User: The target is the attachment protein from an unclassified Caulobacter, possibly just one domain of it.

Target sequence: MRQDERTLVVTADGVQARVFEEARRGGHLIEHTDWLEDLHSKSGHDSAVRGTHGRHGESGADKAEAAFLGKLCDRLDALMTAESFDALILIAPPRALGVLREKMAKGLHQRLALDEAHDRVDATAEALTKIIRDLRQAKA

Starting antibody Fv, with each chain numbered sequentially: VH: QVQLQESGPGLVAPSQSLSITCTVSGFSLTGYSVNWVRQPPGKGLEWLGMIYVDGRTNYNSALKSRLSISKDNSKSQVFLKMNSLHTDDTARYYCARSSSLAMKYWGQGTTLTVSS VL: DIVLTQSPASLSASVGETVTITCRASGNLKNLLAWYQQKQGKSPQLLVYYATTLADGVPSRFSGSGSGTQYSLKINSLQPEDFGSYYCQHLFASSKTFGGGTKLEIK

Co-folded model of the target and the binder:
């Protein structure tokens, strides 16, 4: 692990995500709201009633979550290239993390340095900096 | 509603300096980066530079020595400054909000004429 | 710095025709390329980003394709509102260079 490693740090759940830049390992995080532009738009949900609505009562919400998380994976793959990131950290609740790992392209998955099955979408950049330091120390 | 509005001096003499202001509304400069682009009359688009949410800047390498981009987050303003103006700097100047993948929202632009 | 060569510089076509505009890069852009439409007297409007992703609200008759150093914008079944100028832009690395543009005129 090099000090100059640039890491894309992501917090997500089934409906929202936030992305942060770690410009060098152990450095402070900078949130980039603009990198997720249009990710939460209605065109990504296609919220029209699906023909499978009503199966098990919650299949519509599950499909919307899976669609959102799929779009998130595509965006993360693009951002890794566009902003020259070396590594990815994912923090999401267990179910969302499982969907993200299932939907990741191979190249994105190969750059996944660390994940945590936890809902931290409301965490500040300062709090995430400490959380990541603790996670890295625990894996060391 | 996302809006960007450019304002500038309109007419400037050669060798002088330009200052153009981009005033934004409907979003915060703490969350979105802004680019500057110009277009000479009858010609194509030329990217000038950008400012990231944290204040880092990138510039067109051919113009870098003459350009400075800054912002005031509390005033919702981004500033383009250019020194040592030439008549070739006559153009319409745009600011645009971008992601790292595209420039989606544009101002209507402001015209700068550099003439004796 | 990566150079974009956009062709053709101008194009005349009739309503209902299909046209293709190309953008060639001097280096691999890794799909970090966008397409814009600019109507006379107006600001540019985003059509396509990441080489192939259609921006929200853009008609499906527009499509982007390509990879590496070769990219294309295709407009199927031209409409009267499609005439204007088109620009590609790379967003690879720190420089965000535009192509030279293509004027699309009614024949």
């Amino acid at each position: 692990m090099r000090q100059d490693e640039r890491t894309l740090v992501v917090t997500a759940d089934g409906v929202q995500a936030r992305v942060f830049e770690e410009a060098r390992r152990g450095g402070h995080l900078i949130e980039h709201t603009d990198w997720l532009e249009d990710l939460h738009s209605k065109s990504g949900h296609d919220s029209a009633v699906r023909g499978t609505h009503g199966r098990h009562g919650e299949s519509g919400a599950d499909k919307a979550e899976a669609a959102f998380l799929g779009k998130l994976c595509d965006r993360l793959d693009a951002l890794m290239t566009a902003e020259s990131f070396d590594a990815l950290i994912l923090i999401a609740p267990p179910r969302a993390l499982g969907v993200l790992r299932e939907k990741m392209a191979k190249g994105l998955h190969q750059r996944l340095a660390l994940d945590e099955a936890h809902d931290r979408v409301d965490a500040t950049a300062e709090a995430l900096t400490k959380i990541i330091r603790d996670l890295r120390q625990a894996k060391a | 509603q996302v809006q960007l509005q450019e304002s500038g001096p309109g007419l400037v003499a050669p060798s002088q300096s330009l200052s153009i202001t981009c005033t934004v509304s409907g979003f915060s400069l703490t969350g979105y980066s802004v680019n500057w682009v110009r277009q000479p009359p009858g010609k194509g688009l030329e990217w000038l530079g950008m400012i990231y949410v944290d204040g880092r800047t990138n510039y067109n390498s051919a113009l870098k020595s003459r350009l400075s981009i800054s912002k005031d987050n509390s005033k919702s303003q981004v500033f383009l400054k250019m020194n040592s103006l030439h008549t070739d700097d006559t153009a319409r100047y745009y600011c645009a909000r971008s992601s790292s993948l595209a420039m989606k929202y544009w101002g209507q632009g402001t015209t700068l004429t550099v003439s004796s | 710095d990566i150079v974009l060569t956009q062709s053709p510089a101008s194009l005349s076509a009739s309503v209902g025709e299909t046209v293709t505009i190309t953008c060639r890069a001097s280096g691999n852009l890794k799909n970090l390329l966008a397409w814009y439409q600019q109507k006379q007297g107006k600001s540019p409007q985003l059509l396509v980003y990441y080489a192939t992703t259609l921006a929200d609200g853009v008609p499906s008759r527009f499509s982007g394709s390509g990879s590496g150093t070769q990219y294309s914008l295709k407009i199927n079944s031209l409409q009267p509102e499609d005439f204007g100028s088109y620009y590609c832009q790379h967003l690879f690395a720190s420089s965000k260079t535009f192509g030279g543009g293509t004027k699309l005129e009614i024949k």

Advisor: All structures and binding effects described here are computational predictions, not measurements.

User: The first edit is L to I at heavy position 101, in CDR-H3, where the leucine rests against target A78. What happens?

Advisor: Predicted affinity increases, and this design becomes the running best. Heavy I101 lies against target R75, while light L32 picks up A78 and heavy Y52 meets target E83. Isoleucine's earlier branch may fit this helical face better.

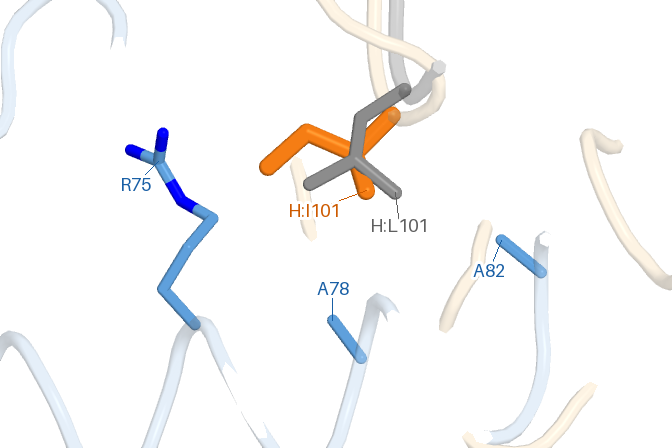
Heavy L to I at position 101 with target R75, A78 and A82; the old side chain is gray, the new one orange and the target blue. Dashes in these pictures mark polar contacts in a single prediction; only those that persist from model to model count as bonds in the text.

User: What about V to H at heavy position 53? This CDR-H2 valine only grazes target I30, E31, H32 and D34.

Advisor: It scores far below the running best. The histidine hydrogen-bonds to target E21 and presses against I30 and H32, but heavy G31 and S33 lose their backbone hydrogen bonds to target D34, and heavy Y52 its bond to E83. The ring probably displaces contacts worth more than it adds.

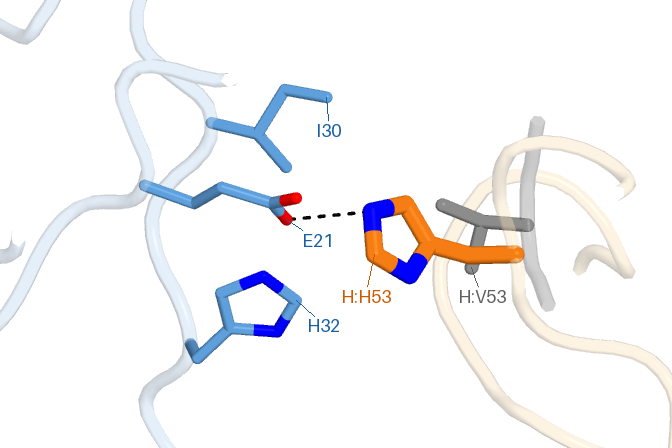
Heavy V to H at position 53 with target E21, I30 and H32, the old binder overlaid on the new pose.

User: Heavy R56 forms a salt bridge with target E21 but also sits near the positive R6. How does R to T at position 56 fare?

Advisor: Predicted affinity decreases sharply. Threonine makes no lasting contact, and heavy Y52 loses its packing with target E83. The bridge apparently outweighs any repulsion from R6.

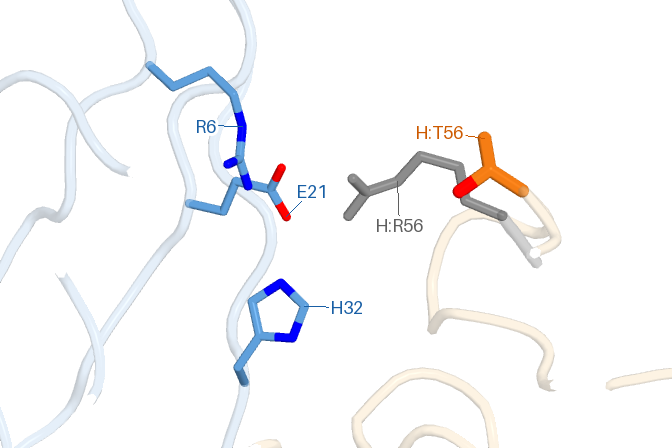
Heavy R to T at position 56 with target R6, E21 and H32.

User: And R to H at heavy position 97, whose arginine forms a salt bridge from CDR-H3 to target E37?

Advisor: That comes out far behind in the prediction. Histidine, shorter and mostly neutral, loses the bridge and just brushes target D34. The antibody moves, and heavy G31 and S33 lose their hydrogen bonds to D34, suggesting that arginine helps position the whole interface.

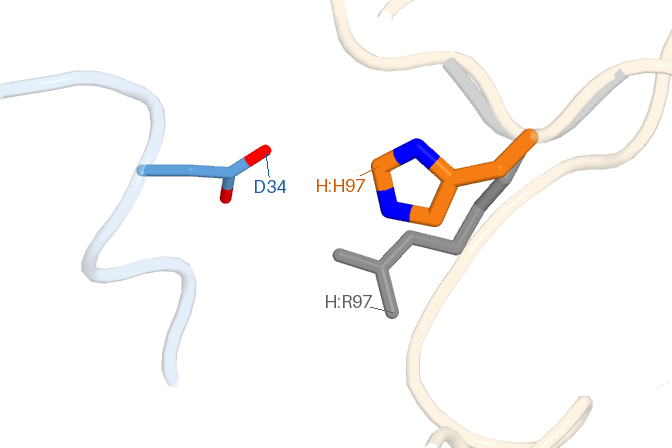
Heavy R to H at position 97 with target D34, the old binder overlaid on the new pose.

User: This design combines S to G at heavy position 99, L to M at light position 32 and Y to L at light position 49. On the target, the serine skims D34, W35, E37 and L79, the leucine covers A78, T81 and A82, and the tyrosine grazes D38 and R75.

Advisor: It scores below the running best. Light M32 keeps only A78, the other two new residues make only faint contact, and the bond between heavy G31 and target D34 disappears. Thinner helix packing may contribute, but no single edit can be blamed.

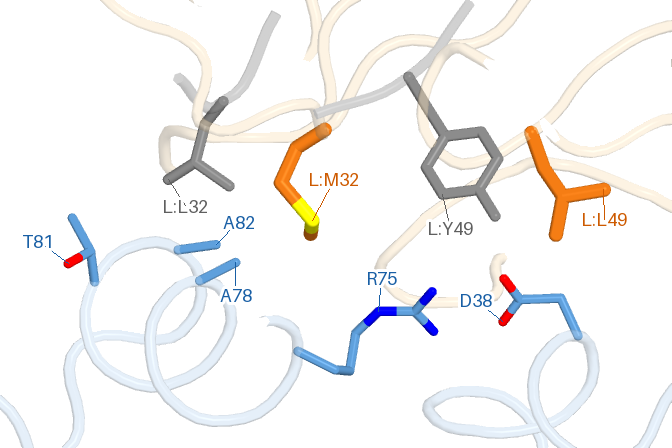
Light L to M at position 32 and Y to L at position 49, with target D38, R75, A78, T81 and A82.

User: What does Y to Q at heavy position 105 do? This CDR-H3 tyrosine hardly reaches target E37.

Advisor: Predicted affinity decreases. Glutamine touches E37 just as lightly, and light Y49 even gains a hydrogen bond to target D38, so the contacts don't explain the drop.

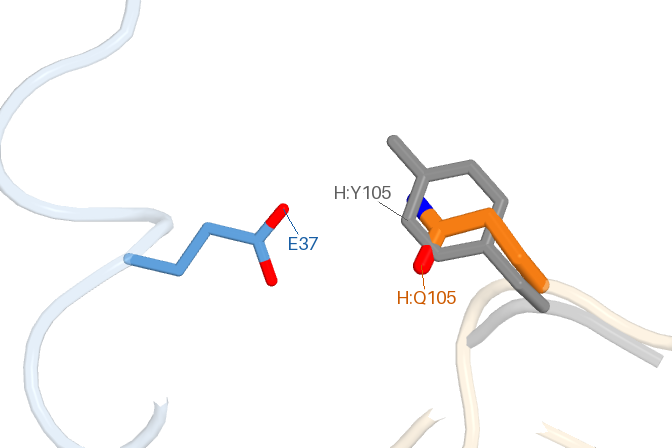
Heavy Y to Q at position 105 with target E37.

User: Take these heavy edits together: Y to V at position 32, R to L at position 97 and S to H at position 100. The tyrosine lies against target T33 and D34, the arginine pairs with E37, and the serine contacts W35 and hydrogen-bonds to E83.

Advisor: The design comes out behind in the prediction. The antibody binds in another orientation, with heavy H100 hydrogen-bonding to target D34 and E37, while heavy V32 and L97 lack stable contacts. The lost bridge is a plausible cause, though the edits aren't separated.

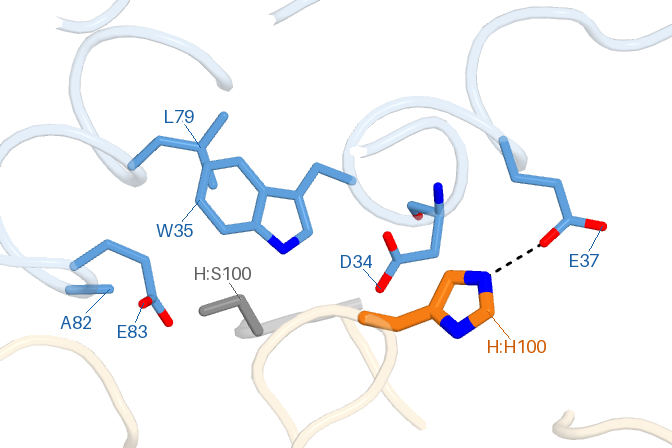
Heavy S to H at position 100 with target D34, W35, E37, L79, A82 and E83.

User: How about R to K at heavy position 97, again at the salt bridge with target E37?

Advisor: Lysine scores below the running best, even though it keeps the bridge. Charge alone seems insufficient; arginine's reach and broad hydrogen-bonding group may matter too.

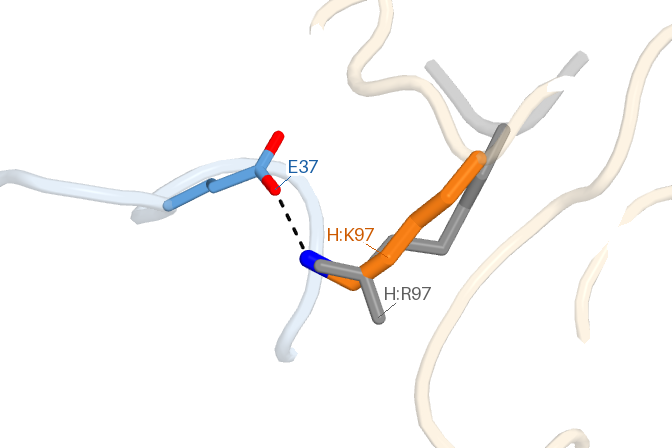
Heavy R to K at position 97 with target E37.

User: And Y to N at heavy position 105, the tyrosine on the fringe of target E37?

Advisor: Predicted affinity falls. Asparagine has no persistent contact, and light Y49 again bonds to target D38. Since both amides do worse, the ring may support the antibody's own structure.

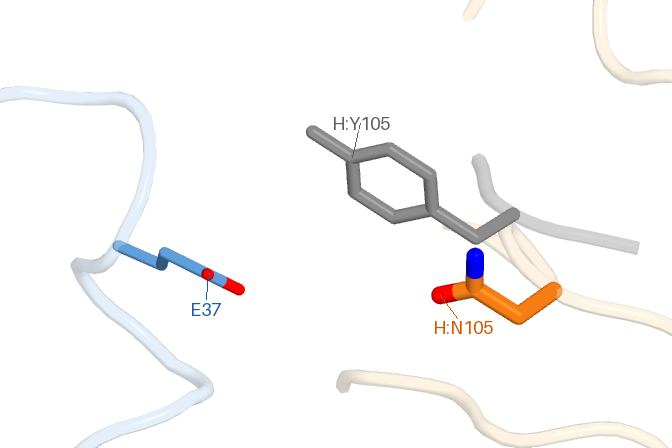
Heavy Y to N at position 105 with target E37.

User: What follows from Y to M at light position 49 alone? This framework tyrosine lightly touches target D38 and R75.

Advisor: The prediction puts it behind. Methionine doesn't engage the target, heavy G31 loses its bond to target D34, and heavy D54 approaches the similarly negative E21. Despite a new salt bridge from light K30 to target D77, the interface may be less well seated without the ring.

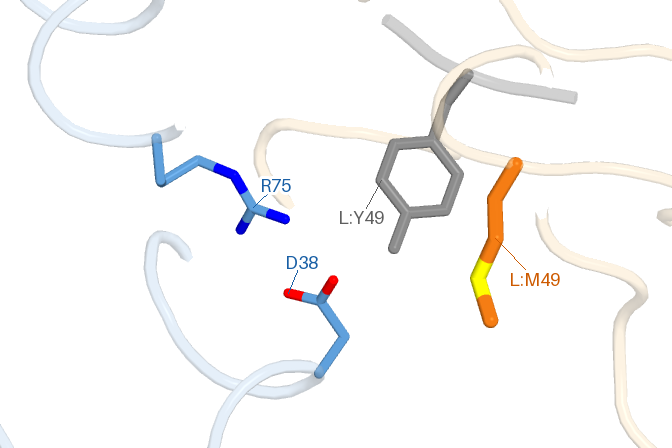
Light Y to M at position 49 with target D38 and R75.

User: Next is S to D at heavy position 98, where the serine has only glancing contact with target D34 and E37.

Advisor: It scores above the running best and takes its place. Heavy D98 sits near the negative target D34, which would normally be unfavorable. Heavy K104 gains contact with target E37 and light A93 with E83, while light F92 leaves T81. The benefit may be indirect, through the shape of CDR-H3.

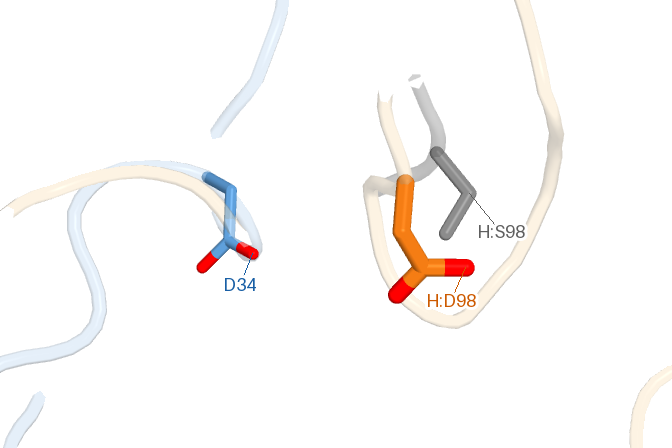
Heavy S to D at position 98 with target D34.

User: Now consider heavy Y to H at position 52, D to S at position 98 and S to A at position 99. The tyrosine touches and hydrogen-bonds to target E83, the aspartate neighbors D34, and the serine rests against E37.

Advisor: Together they come out far behind in the prediction. All three new residues touch only faintly, and the antibody slides. Heavy H52 and S100 both lack hydrogen bonds to target E83, and heavy G31 loses D34. Those losses probably contribute, as may undoing the aspartate.

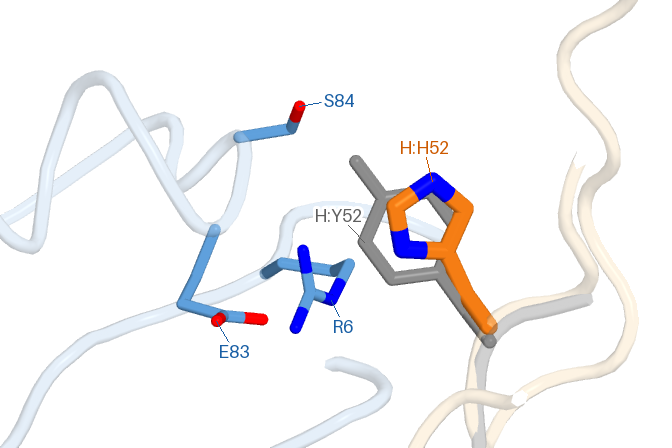
Heavy Y to H at position 52 with target R6, E83 and S84, the old binder overlaid on the new pose.

User: What about V to N at heavy position 53, where valine skims target I30, E31 and H32?

Advisor: Predicted affinity decreases. Asparagine hydrogen-bonds to the target E31 backbone, but heavy Y32 loses target T33 and heavy K104 loses E37. As with histidine, the new bond seems to cost contacts elsewhere.

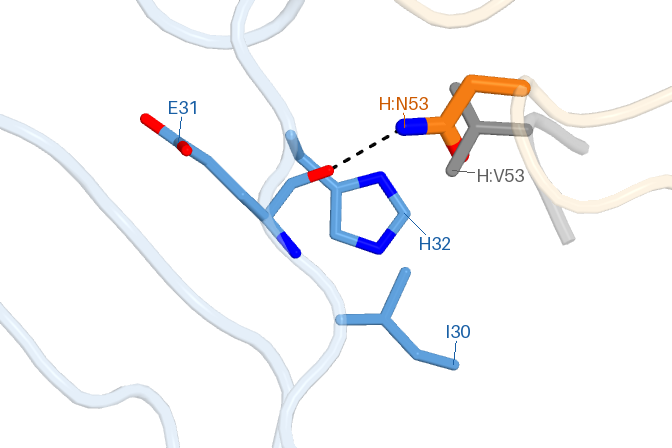
Heavy V to N at position 53 with target I30, E31 and H32.

User: Suppose V to N at heavy position 53 comes with S to T at heavy position 33 and F to P at light position 92. The valine skims the same loop, the serine bonds to target D34 through backbone and side chain, and the phenylalanine grazes A82.

Advisor: This design comes out ahead in the prediction and becomes the running best. Heavy N53 bonds to the target E31 backbone, heavy T33 keeps the backbone bond to D34, and light P92 settles against A82. Heavy Y32 and S99 gain hydrogen bonds to target E37, and heavy S100 trades E83 for the D34 backbone. Since asparagine alone does worse, one or both companion edits presumably make the difference.

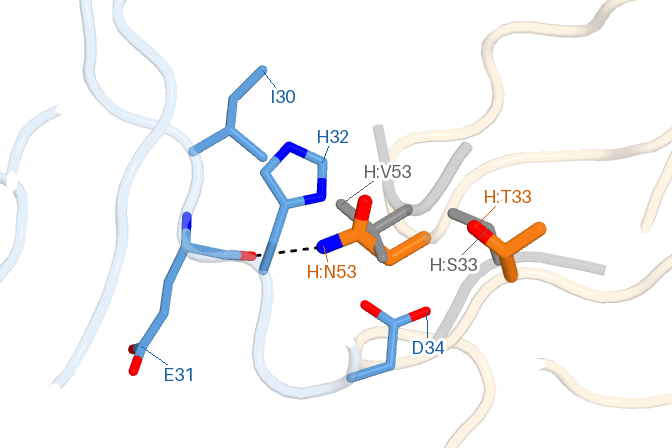
Heavy V to N at position 53 and S to T at position 33, with target I30, E31, H32 and D34.

User: Which design is best overall?

Advisor: That last one, which scores far above the start and has a confidently predicted interface. It carries heavy T33, N53, D98 and I101, plus light P92.

Final sequence: VH: QVQLQESGPGLVAPSQSLSITCTVSGFSLTGYTVNWVRQPPGKGLEWLGMIYNDGRTNYNSALKSRLSISKDNSKSQVFLKMNSLHTDDTARYYCARDSSIAMKYWGQGTTLTVSS VL: DIVLTQSPASLSASVGETVTITCRASGNLKNLLAWYQQKQGKSPQLLVYYATTLADGVPSRFSGSGSGTQYSLKINSLQPEDFGSYYCQHLPASSKTFGGGTKLEIK

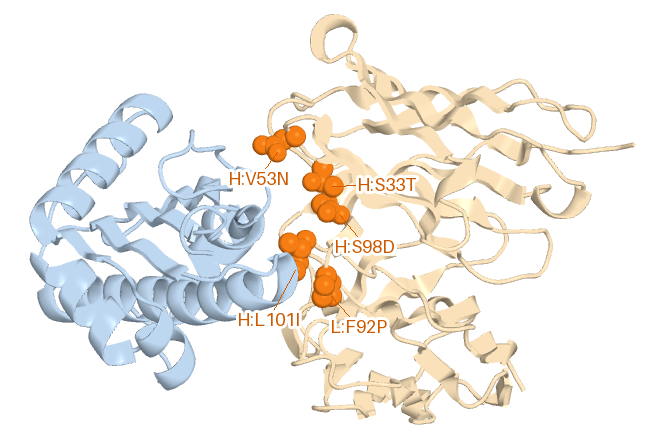
The final complex, with the target pale blue, the binder pale orange and side chains that differ from the start as orange spheres.

User: What does this target want from a binder?

Advisor: The predictions favor hydrogen bonds and salt bridges to its acidic residues. Arginines at heavy 56 and 97 pair with target E21 and E37. The backbones of heavy G31, T33 and S100 hold target D34, while hydroxyl side chains serve E37 (heavy Y32 and S99), E83 (heavy Y52) and D38 (heavy S100 and light Y49). Light L32, Y50 and P92 supply nonpolar packing along the target helix from R75 to A82.

They also favor isoleucine at heavy 101 and aspartate at heavy 98, and support asparagine at heavy 53 only alongside its companion edits. They argue against replacing either arginine, removing the tyrosines at heavy 105 and light 49, putting histidine at heavy 53, or gaining contacts at the expense of the backbone bonds to target D34.